A tyrosine set in a loop among three acidic residues marks one side of the binding site on the target, an Immunity protein 63 domain-containing protein from Flavobacteriaceae. The site also takes in a glutamate-rich helix and a hydrophobic tail. The binder is an antibody Fv.

Target sequence: MDILEIEKIIKNFSDLSFIGLSFKLPVYTEGDFYIIGVDYEDKIGVNHSNHSVYSLSESILFINSSLNQLLDCLLFFTKNFDFQEEYSDTLRSEKLKTIKSHFLKIDTPCLDSNTWWSYILEQVEEGIL

Starting binder: VH: EVQLVQSGAEVKKPGASVKVSCKASGYRFLLQAMHWVRQAPGQGLEWIGGINPRENKAFYRRKFQGRVTMTADTSTSTVYMELSSLRSEDTAVYYCARFDVSVKAFEYWGQGTLVTVSS VL: DVQVTQSPSSLSASVGDRVTITCRSSESIDDDDDSHRFSWYLHKPGKAPQLLIYEISNLASGVPDRFSGSGSGTDFTLTISSLQPEDFATYYCQQKYYAVYTFGQGTKVEIK

The predicted pose of the binder on its target:
């Protein structure tokens, strides 16, 4: 996967928004990564060798096994969860179970311990995202 | 290595406010919530609330709603807890504690801050 | 409002004794629900609390295997199989039930 393929994918999702995360053009190379966006101040990169997506800061944090799987996860989440709704604890938990179950079908590793999604989903579970 | 370093002891009069800080290091500050727990003399541990530094969004135990405000400063990786309208029963050691996502428990704690409320 | 009742409030024991502490919660833990968790902490005066047991029965890093946790639903137990001098402290259970975090009132373990 090269820069041109990545830019084509990102252009189709340029209006996709997740709290703190945004895709940025142009895509550029930094070290072993194509930089495709940011999560607040952390860069989001696609690894040249394995094509997986990472959050980059003073450490490297796994997000998804591929850019397309990241986008599938983001689309499913935003269709099934509204950050502006005040869900009851039980309804929020049920929605998160549905989201987690679907994420495991899309990309099983994205819900391993100490992944970007594991931290994000915990914050949603606490009702503070 | 994860470290949580809190501000020093405070002595306050009833009706005043106190603001305790907790500076975090050794982990990605925006990824995990910070909580506050206190212990009054002769009493057990009491959860006060927590804050998600990503959105600077806090949630509080109902007992403290309206008297406590938690904030985060991402540029210094510091969380603050401010407690207003202090009473003598607010005398306690106040701890910050990070909720560890992998174990879903409070694995890392600050050293504690003694707040004394006396006339 | 989640209530967690810990018993006993205090106990006296000798080095080498087996100690059992129990907690009962007003809200049942579903082991399959990531929104529910149960933990145990040790607390000594002048020190920060220390995590002993997470997810009901898992030992935290550096915790000796004389500590064990068990339970399900509303009833949970911490066991110290052979009490050591450093184990004289106050012990707290803690339940996470969605976004509500509740400690038991504590069990003080004292030297007989």
């Amino acid at each position: 996967m090269d820069i041109l393929e990545i830019e084509k994918i990102i252009k189709n999702f340029s209006d996709l928004s997740f709290i703190g995360l945004s895709f940025k053009l142009p895509v550029y190379t930094e070290g072993d990564f194509y930089i495709i966006g940011v999560d607040y101040e952390d860069k989001i990169g696609v690894n040249h060798s394995n094509h997986s997506v990472y959050s980059l800061s003073e450490s490297i944090l796994f997000i998804n096994s591929s850019l397309n799987q990241l986008l599938d996860c983001l689309l499913f989440f935003t269709k099934n969860f509204d950050f502006q709704e005040e869900y009851s604890d039980t309804l929020r938990s049920e929605k998160l179970k549905t989201i987690k179950s679907h994420f495991l079908k899309i990309d099983t590793p994205c819900l391993d311990s100490n992944t970007w999604w594991s931290y994000i989903l915990e914050q949603v579970e606490e009702g503070i995202l | 290595e994860v470290q949580l370093v809190q501000s020093g002891a405070e002595v306050k009069k009833p009706g005043a406010s106190v603001k305790v800080s907790c500076k975090a290091s050794g982990y990605r500050f925006l990824l995990q919530a910070m909580h506050w727990v206190r212990q009054a003399p002769g009493q057990g541990l009491e959860w006060i609330g927590g804050i998600n530094p990503r959105e600077n969004k806090a949630f509080y135990r109902r007992k403290f709603q309206g008297r406590v405000t938690m904030t985060a400063d991402t540029s210094t990786s510091t969380v603050y807890m401010e407690l207003s309208s202090l009473r003598s029963e607010d005398t306690a050691v106040y701890y910050c504690a990070r909720f560890d996502v992998s174990v879903k428990a409070f694995e890392y704690w600050g050293q504690g801050t003694l707040v004394t409320v006396s006339s | 409002d989640v209530q967690v009742t810990q018993s006993p409030s205090s106990l006296s024991a000798s080095v080498g004794d087996r100690v059992t502490i129990t907690c009962r919660s007003s809200e049942s833990i579903d082991d399959d629900d990531d929104s529910h968790r149960f933990s145990w902490y040790l607390h000594k005066p002048g020190k920060a609390p220390q995590l002993l047991i997470y997810e009901i029965s898992n030992l935290a890093s550096g915790v000796p295997d004389r500590f064990s946790g068990s339970g399900s639903g509303t009833d949970f137990t911490l066991t110290i199989s052979s009490l050591q001098p450093e184990d004289f402290a106050t012990y707290y259970c803690q339940q996470k039930y969605y976004a509500v975090y509740t400690f038991g009132q504590g069990t003080k373990v004292e030297i007989k």

Every structure and binding effect described here is predicted, and none is measured. Binder residues are marked HC (heavy chain) or LC (light chain) and numbered sequentially along each chain; unmarked residues belong to the target. Each round applies substitutions to the baseline, the best design so far.

## Round 1: HC 54 and 104

HC Arg54 forms a salt bridge with Asp39 and lies against Tyr40 and Leu129, while HC Lys104 pairs with Glu122 and Glu125. How does changing HC Arg54 to Ile and HC Lys104 to Tyr affect the binder?

It is predicted to fall far below the baseline, with no reliable bound arrangement. Removing two positive charges that face acidic residues is the likely cause, though their shares cannot be separated.

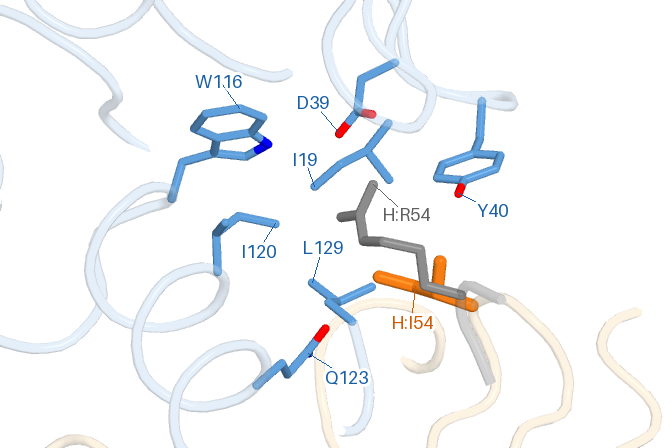
HC Arg54 to Ile, old side chain gray and new orange, with target residues including Asp39, Tyr40 and Leu129 in blue. Only one of the repeated predictions is pictured each time, with dashes for its possible hydrogen bonds; some don't hold up in repeat predictions, and the text doesn't count them.

## Round 2: HC 56 and LC 33

HC Asn56 has no lasting contact. LC Asp33 bonds to Ser93 and Lys97 but sits near the like-charged Glu125. Do HC Asn56 to Ser and LC Asp33 to Arg make the association less stable?

No, the modelled association becomes more stable, and both enter the baseline. Neither new residue holds a steady contact, but HC Arg28 and HC Arg54 gain hydrogen bonds to the target backbone. Relief of repulsion may contribute, although neither substitution is tested alone.

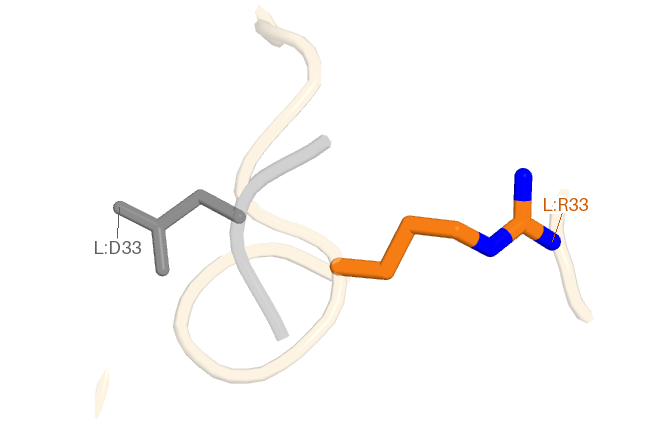
LC Asp33 to Arg, with the old binder laid onto the new pose and no target residue near enough to draw.

## Round 3: HC 99

In this baseline, HC Phe99 has no firm hold on the target. Is binding up, down or flat after HC Phe99 to Gln?

Up, in the prediction, and the substitution is kept. The glutamine hydrogen-bonds to Glu126, suggesting that a polar donor suits this acidic spot better than an aromatic ring.

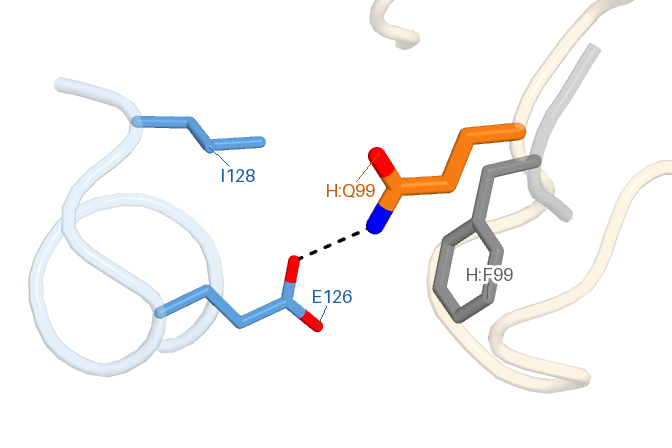
HC Phe99 to Gln, with Glu126 and Ile128.

## Round 4: HC 32

HC Gln32 only grazes Tyr119 and Gln123. Would you expect HC Gln32 to Tyr to keep, gain or lose binding?

Binding is expected to hold, and the baseline stands. The ring rests on Tyr119, but HC Val101 loses its contact with Glu122, perhaps an even trade.

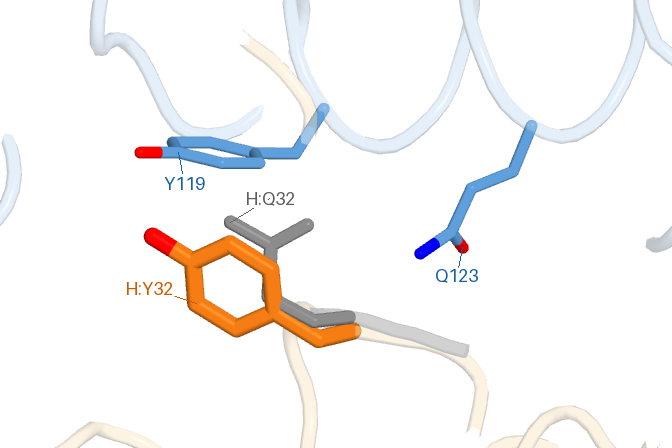
HC Gln32 to Tyr, with Tyr119 and Gln123.

## Round 5: LC 35

LC Ser35 now makes no persistent contact. After LC Ser35 to Gly, does the binder attach better?

No, it is predicted to attach about as before, so the serine stays. Glycine finds no partner either, and the hydroxyl appears dispensable.

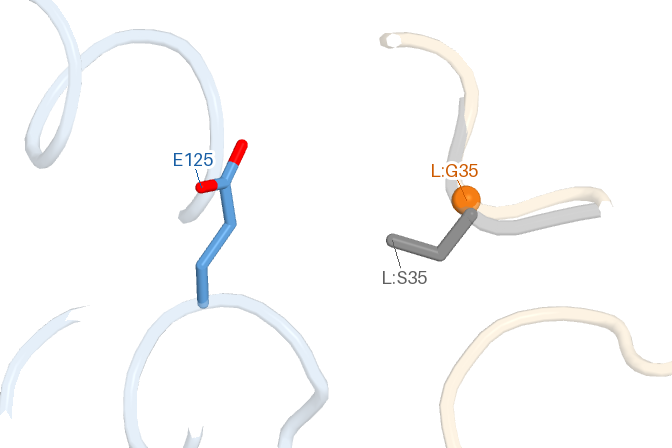
LC Ser35 to Gly, beside Glu125.

## Round 6: HC 54

HC Arg54 pairs with Asp39, bonds to the Ile19 backbone and nestles among Ile19, Tyr40, Ile120 and Leu129. Is HC Arg54 to Lys an improvement?

No, it is a predicted regression and is dropped. Lysine keeps the salt bridge and hydrogen bond but loses the packing against Ile19 and Tyr40. Arginine's broad, flat tip probably fills this pocket better.

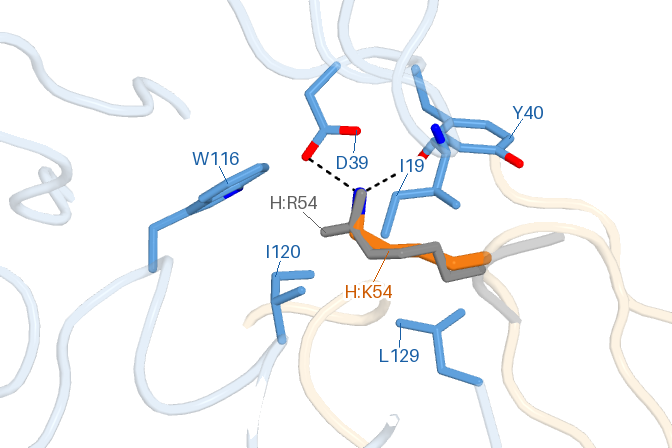
HC Arg54 to Lys, among Ile19, Asp39, Tyr40, Ile120 and Leu129.

## Round 7: LC 33

LC Arg33 lacks a steady partner. How does LC Arg33 to Asn compare with the baseline?

It is computed to perform far worse, so arginine remains. The asparagine bonds to Ser93, while heavy-chain contacts with Ser59 and Tyr40 disappear and others form. Losing a positive charge near an acidic surface may matter, but the contacts do not explain so large a drop.

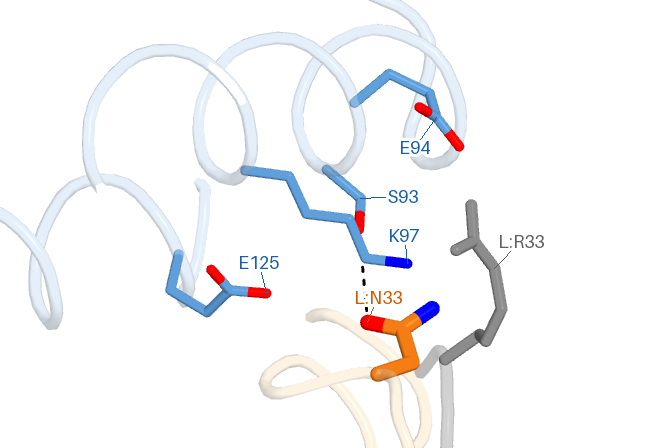
LC Arg33 to Asn, with Ser93, Glu94, Lys97 and Glu125.

## Round 8: HC 99

HC Gln99 hydrogen-bonds to Glu126. Does HC Gln99 to Arg destabilize the complex?

No, predicted stability is about the same, and glutamine stays. Arginine forms salt bridges with Glu122 and Glu126, but the cost of stripping water from these charges may cancel the benefit.

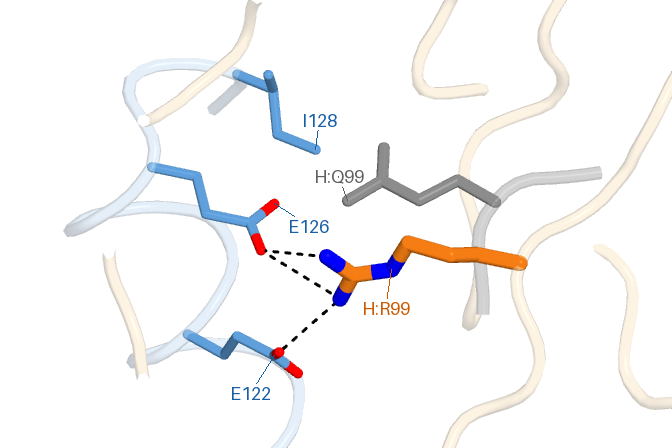
HC Gln99 to Arg, with Glu122, Glu126 and Ile128.

## Round 9: LC 35 and 97

LC Ser35 has no regular contact, and LC Tyr97 just brushes Asp89. Up, down or flat: where does binding go after LC Ser35 to Glu and LC Tyr97 to Thr?

Flat, as modelled, and neither is adopted. The threonine finds no partner, and the glutamate lies near Glu122, Glu125 and Glu126. Water may screen that repulsion.

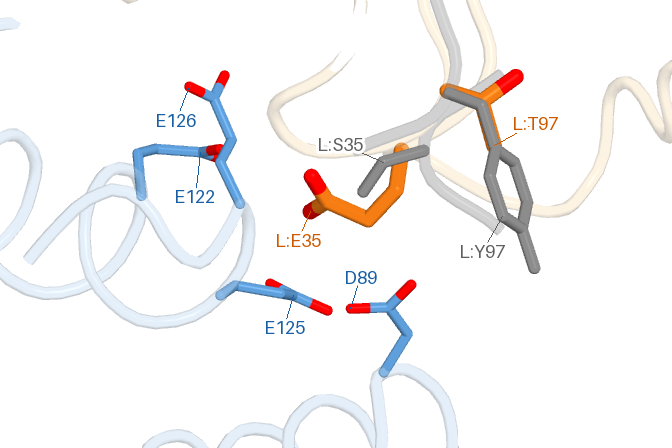
LC Ser35 to Glu and LC Tyr97 to Thr, with Asp89, Glu122, Glu125 and Glu126.

## Round 10: HC 28, 54 and 101

HC Arg28 pairs with Asp42, bonds to Ser55 and the Ser59 backbone, and leans on Leu61. HC Arg54 fills the pocket by Asp39, and HC Val101 touches Tyr119 and Glu122. Is binding kept, gained or lost with HC Arg28 to Lys, HC Arg54 to Ser and HC Val101 to Ala?

A large loss is predicted, and all three are discarded. No credible bound pose emerges, plausibly because three contact points are trimmed at once.

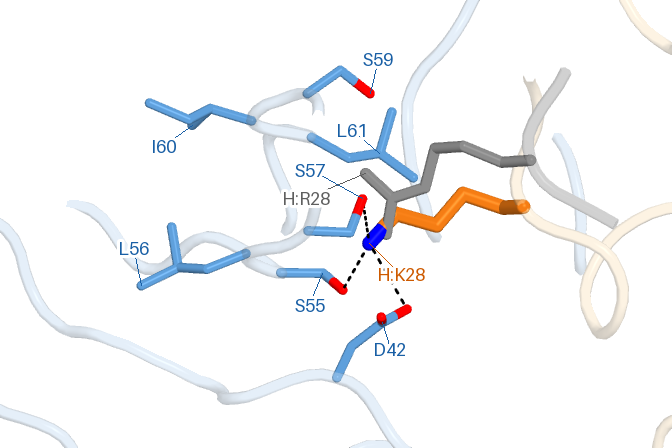
HC Arg28 to Lys, with Asp42, Ser55, Ser59 and Leu61.

## Round 11: HC 28, 52 and 99

HC Arg28 holds its network around Asp42, HC Asn52 bonds to Gln123 and the Ile128 backbone, and HC Gln99 bonds to Glu126. Does the binder attach better after HC Arg28 to Leu, HC Asn52 to Trp and HC Gln99 to Lys?

No, modelled attachment is much poorer, and the baseline holds. The leucine meets Leu61 and Tyr119, the tryptophan spreads over the helix and Ile128, and the lysine pairs with Glu122 and Glu126. Yet the binder shifts, perhaps because of lost polar bonds and added bulk.

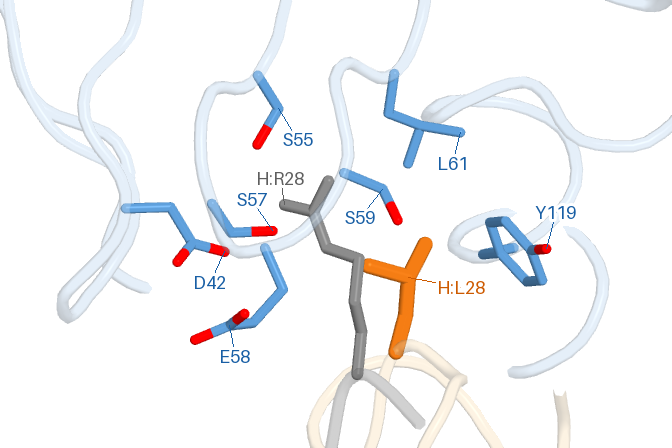
HC Arg28 to Leu, with Asp42, Ser55, Leu61 and Tyr119.

## Round 12: HC 107, LC 33 and 98

HC Glu107 and LC Arg33 lack stable contacts, while LC Tyr98 lies against Asp89 and Glu126 and bonds to Ser93. Do HC Glu107 to Gly, LC Arg33 to Asp and LC Tyr98 to Asn improve binding?

No, predicted binding is neither better nor worse, and none is kept. The asparagine bonds to Asp89, and the other two stay unengaged. Aspartate's return at LC 33 cautions against a simple charge explanation for rounds 2 and 7, although removing HC Glu107 may compensate.

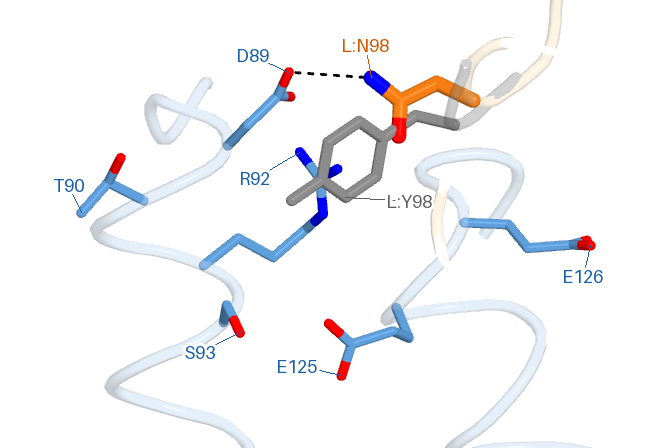
LC Tyr98 to Asn, with Asp89, Ser93 and Glu126.

## Round 13: HC 30, 32 and LC 35

HC Leu30 rests on Tyr40, HC Gln32 skims Tyr119 and Gln123, and LC Ser35 has no fixed partner. How does the binder fare with HC Leu30 to Asn, HC Gln32 to Ile and LC Ser35 to Asn?

It is predicted to trail the baseline by far and is set aside. HC Ile32 meets Tyr119 and LC Asn35 bonds to Ser93 and Glu125, but HC Asn30 hardly reaches Tyr40 and the pose moves. Lost hydrophobic packing at HC 30 is a reasonable, unproven suspect.

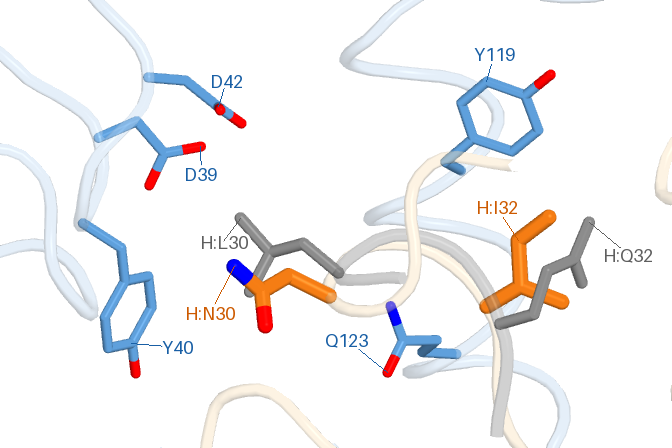
HC Leu30 to Asn and HC Gln32 to Ile, with Tyr40, Tyr119 and Gln123.

## Round 14: HC 28

HC Arg28 engages Asp42, Ser55, Ser59 and Leu61. Does HC Arg28 to Pro make the association less stable?

Yes, far less stable in the prediction, so arginine is retained. Proline merely grazes Ser57, Ser59 and Leu61. It has neither charge nor hydrogen-bond donors, which likely explains the loss, and it may also constrain the loop.

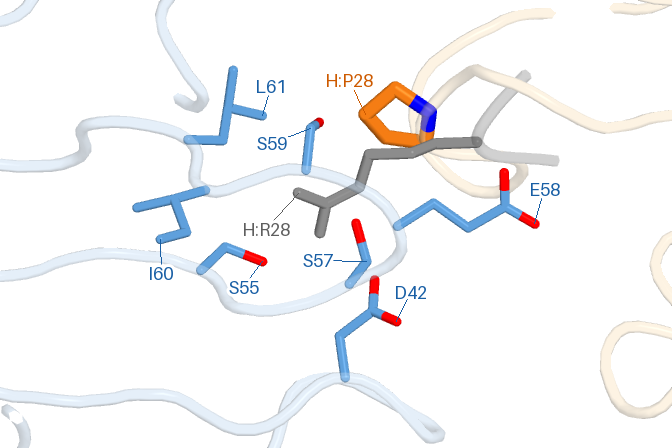
HC Arg28 to Pro, with Asp42, Ser55, Ser57, Ser59 and Leu61.

## Round 15: LC 58 and 99

LC Asn58 has no consistent contact, and LC Ala99 bonds to Glu126, backbone to backbone. Does binding rise, fall or stay flat after LC Asn58 to Ser and LC Ala99 to Gly?

Computed binding stays flat, leaving the baseline unchanged. The serine is unengaged and glycine keeps the backbone bond, which needs no side chain. HC Gln99 loses its bond to Glu126 without evident cost.

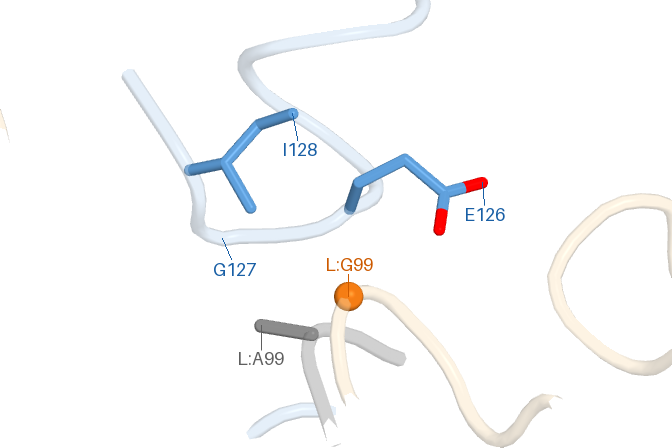
LC Ala99 to Gly, with Glu126, Gly127 and Ile128.

## Round 16: HC 28 and LC 98

HC Arg28 spans Asp42, Ser55, Ser59 and Leu61, and LC Tyr98 contacts Asp89, Ser93 and Glu126. Should HC Arg28 to Lys with LC Tyr98 to Asn keep, gain or lose binding?

The pair is expected to lose a great deal and is rejected. The asparagine touches only Asp89. Lysine keeps Asp42 and Ser55 and adds Ser57, but releases Ser59 and Leu61. Since round 12 tolerates LC Asn98 in other company, the lysine is the likelier cause.

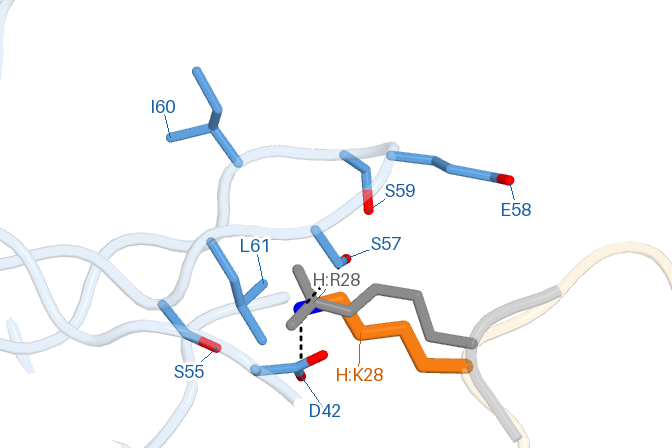
HC Arg28 to Lys, with Asp42, Ser55, Ser57, Ser59 and Leu61.

## Round 17: HC 32, LC 58 and 101

HC Gln32 lightly touches Tyr119 and Gln123, while LC Asn58 and LC Tyr101 have no lasting contacts. Does the binder attach better after HC Gln32 to Tyr, LC Asn58 to Ser and LC Tyr101 to Ser?

Yes, it is predicted to attach better, and all three are kept. None makes a firm contact, though HC Arg28 gains packing against Ser57 and HC Lys104 against Glu126. The first two appear in neutral rounds, which points to LC Ser101 or the combination, possibly by letting neighbouring loops settle.

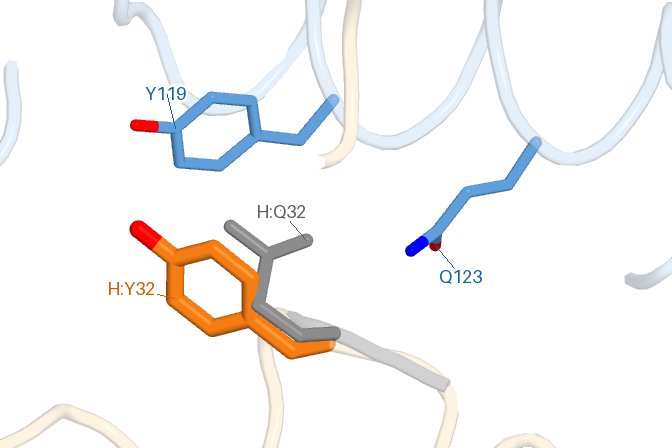
HC Gln32 to Tyr, beside Tyr119 and Gln123.

## The resulting design

The round 17 design is the best overall, with predicted binding far better than at the start. It carries HC Tyr32, HC Ser56, HC Gln99, LC Arg33, LC Ser58 and LC Ser101.

Final binder: VH: EVQLVQSGAEVKKPGASVKVSCKASGYRFLLYAMHWVRQAPGQGLEWIGGINPRESKAFYRRKFQGRVTMTADTSTSTVYMELSSLRSEDTAVYYCARQDVSVKAFEYWGQGTLVTVSS VL: DVQVTQSPSSLSASVGDRVTITCRSSESIDDDRDSHRFSWYLHKPGKAPQLLIYEISSLASGVPDRFSGSGSGTDFTLTISSLQPEDFATYYCQQKYYAVSTFGQGTKVEIK

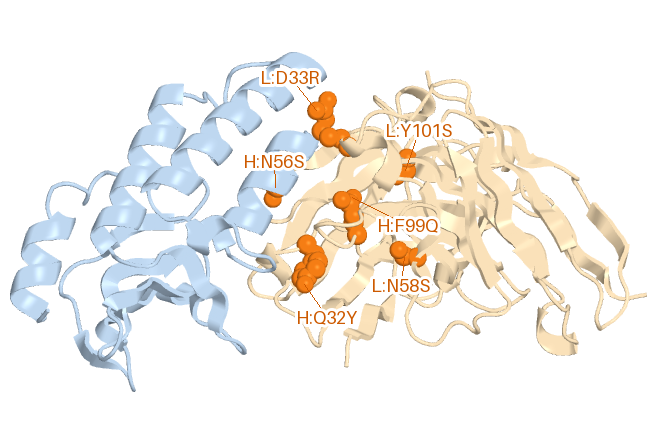
The final complex, target pale blue and binder pale orange, with side chains that differ from the start as orange spheres.

The predictions favor two arginine anchors: HC Arg28 at Asp42 and the nearby serines, and HC Arg54 in the pocket by Asp39 and Tyr40. Shape seems to matter alongside charge, since lysine can keep either salt bridge in designs that fare worse. Around them, the favored design lays hydrophobic HC Leu30, HC Leu31 and HC Val101 over Tyr40, Leu61 and Tyr119, and keeps the small, polar HC Asn52 at Gln123.

Along Glu122 and Glu126, the predictions favor donors and positive charges: glutamine or arginine at HC 99, supported by HC Lys104 and LC Lys96. At LC 33 they prefer arginine to asparagine, for unclear reasons, while several other light-chain positions are forgiving. They argue against replacing either anchor and, less certainly, against a polar residue at HC 30, bulk at HC 52 or removing the charge at HC 104.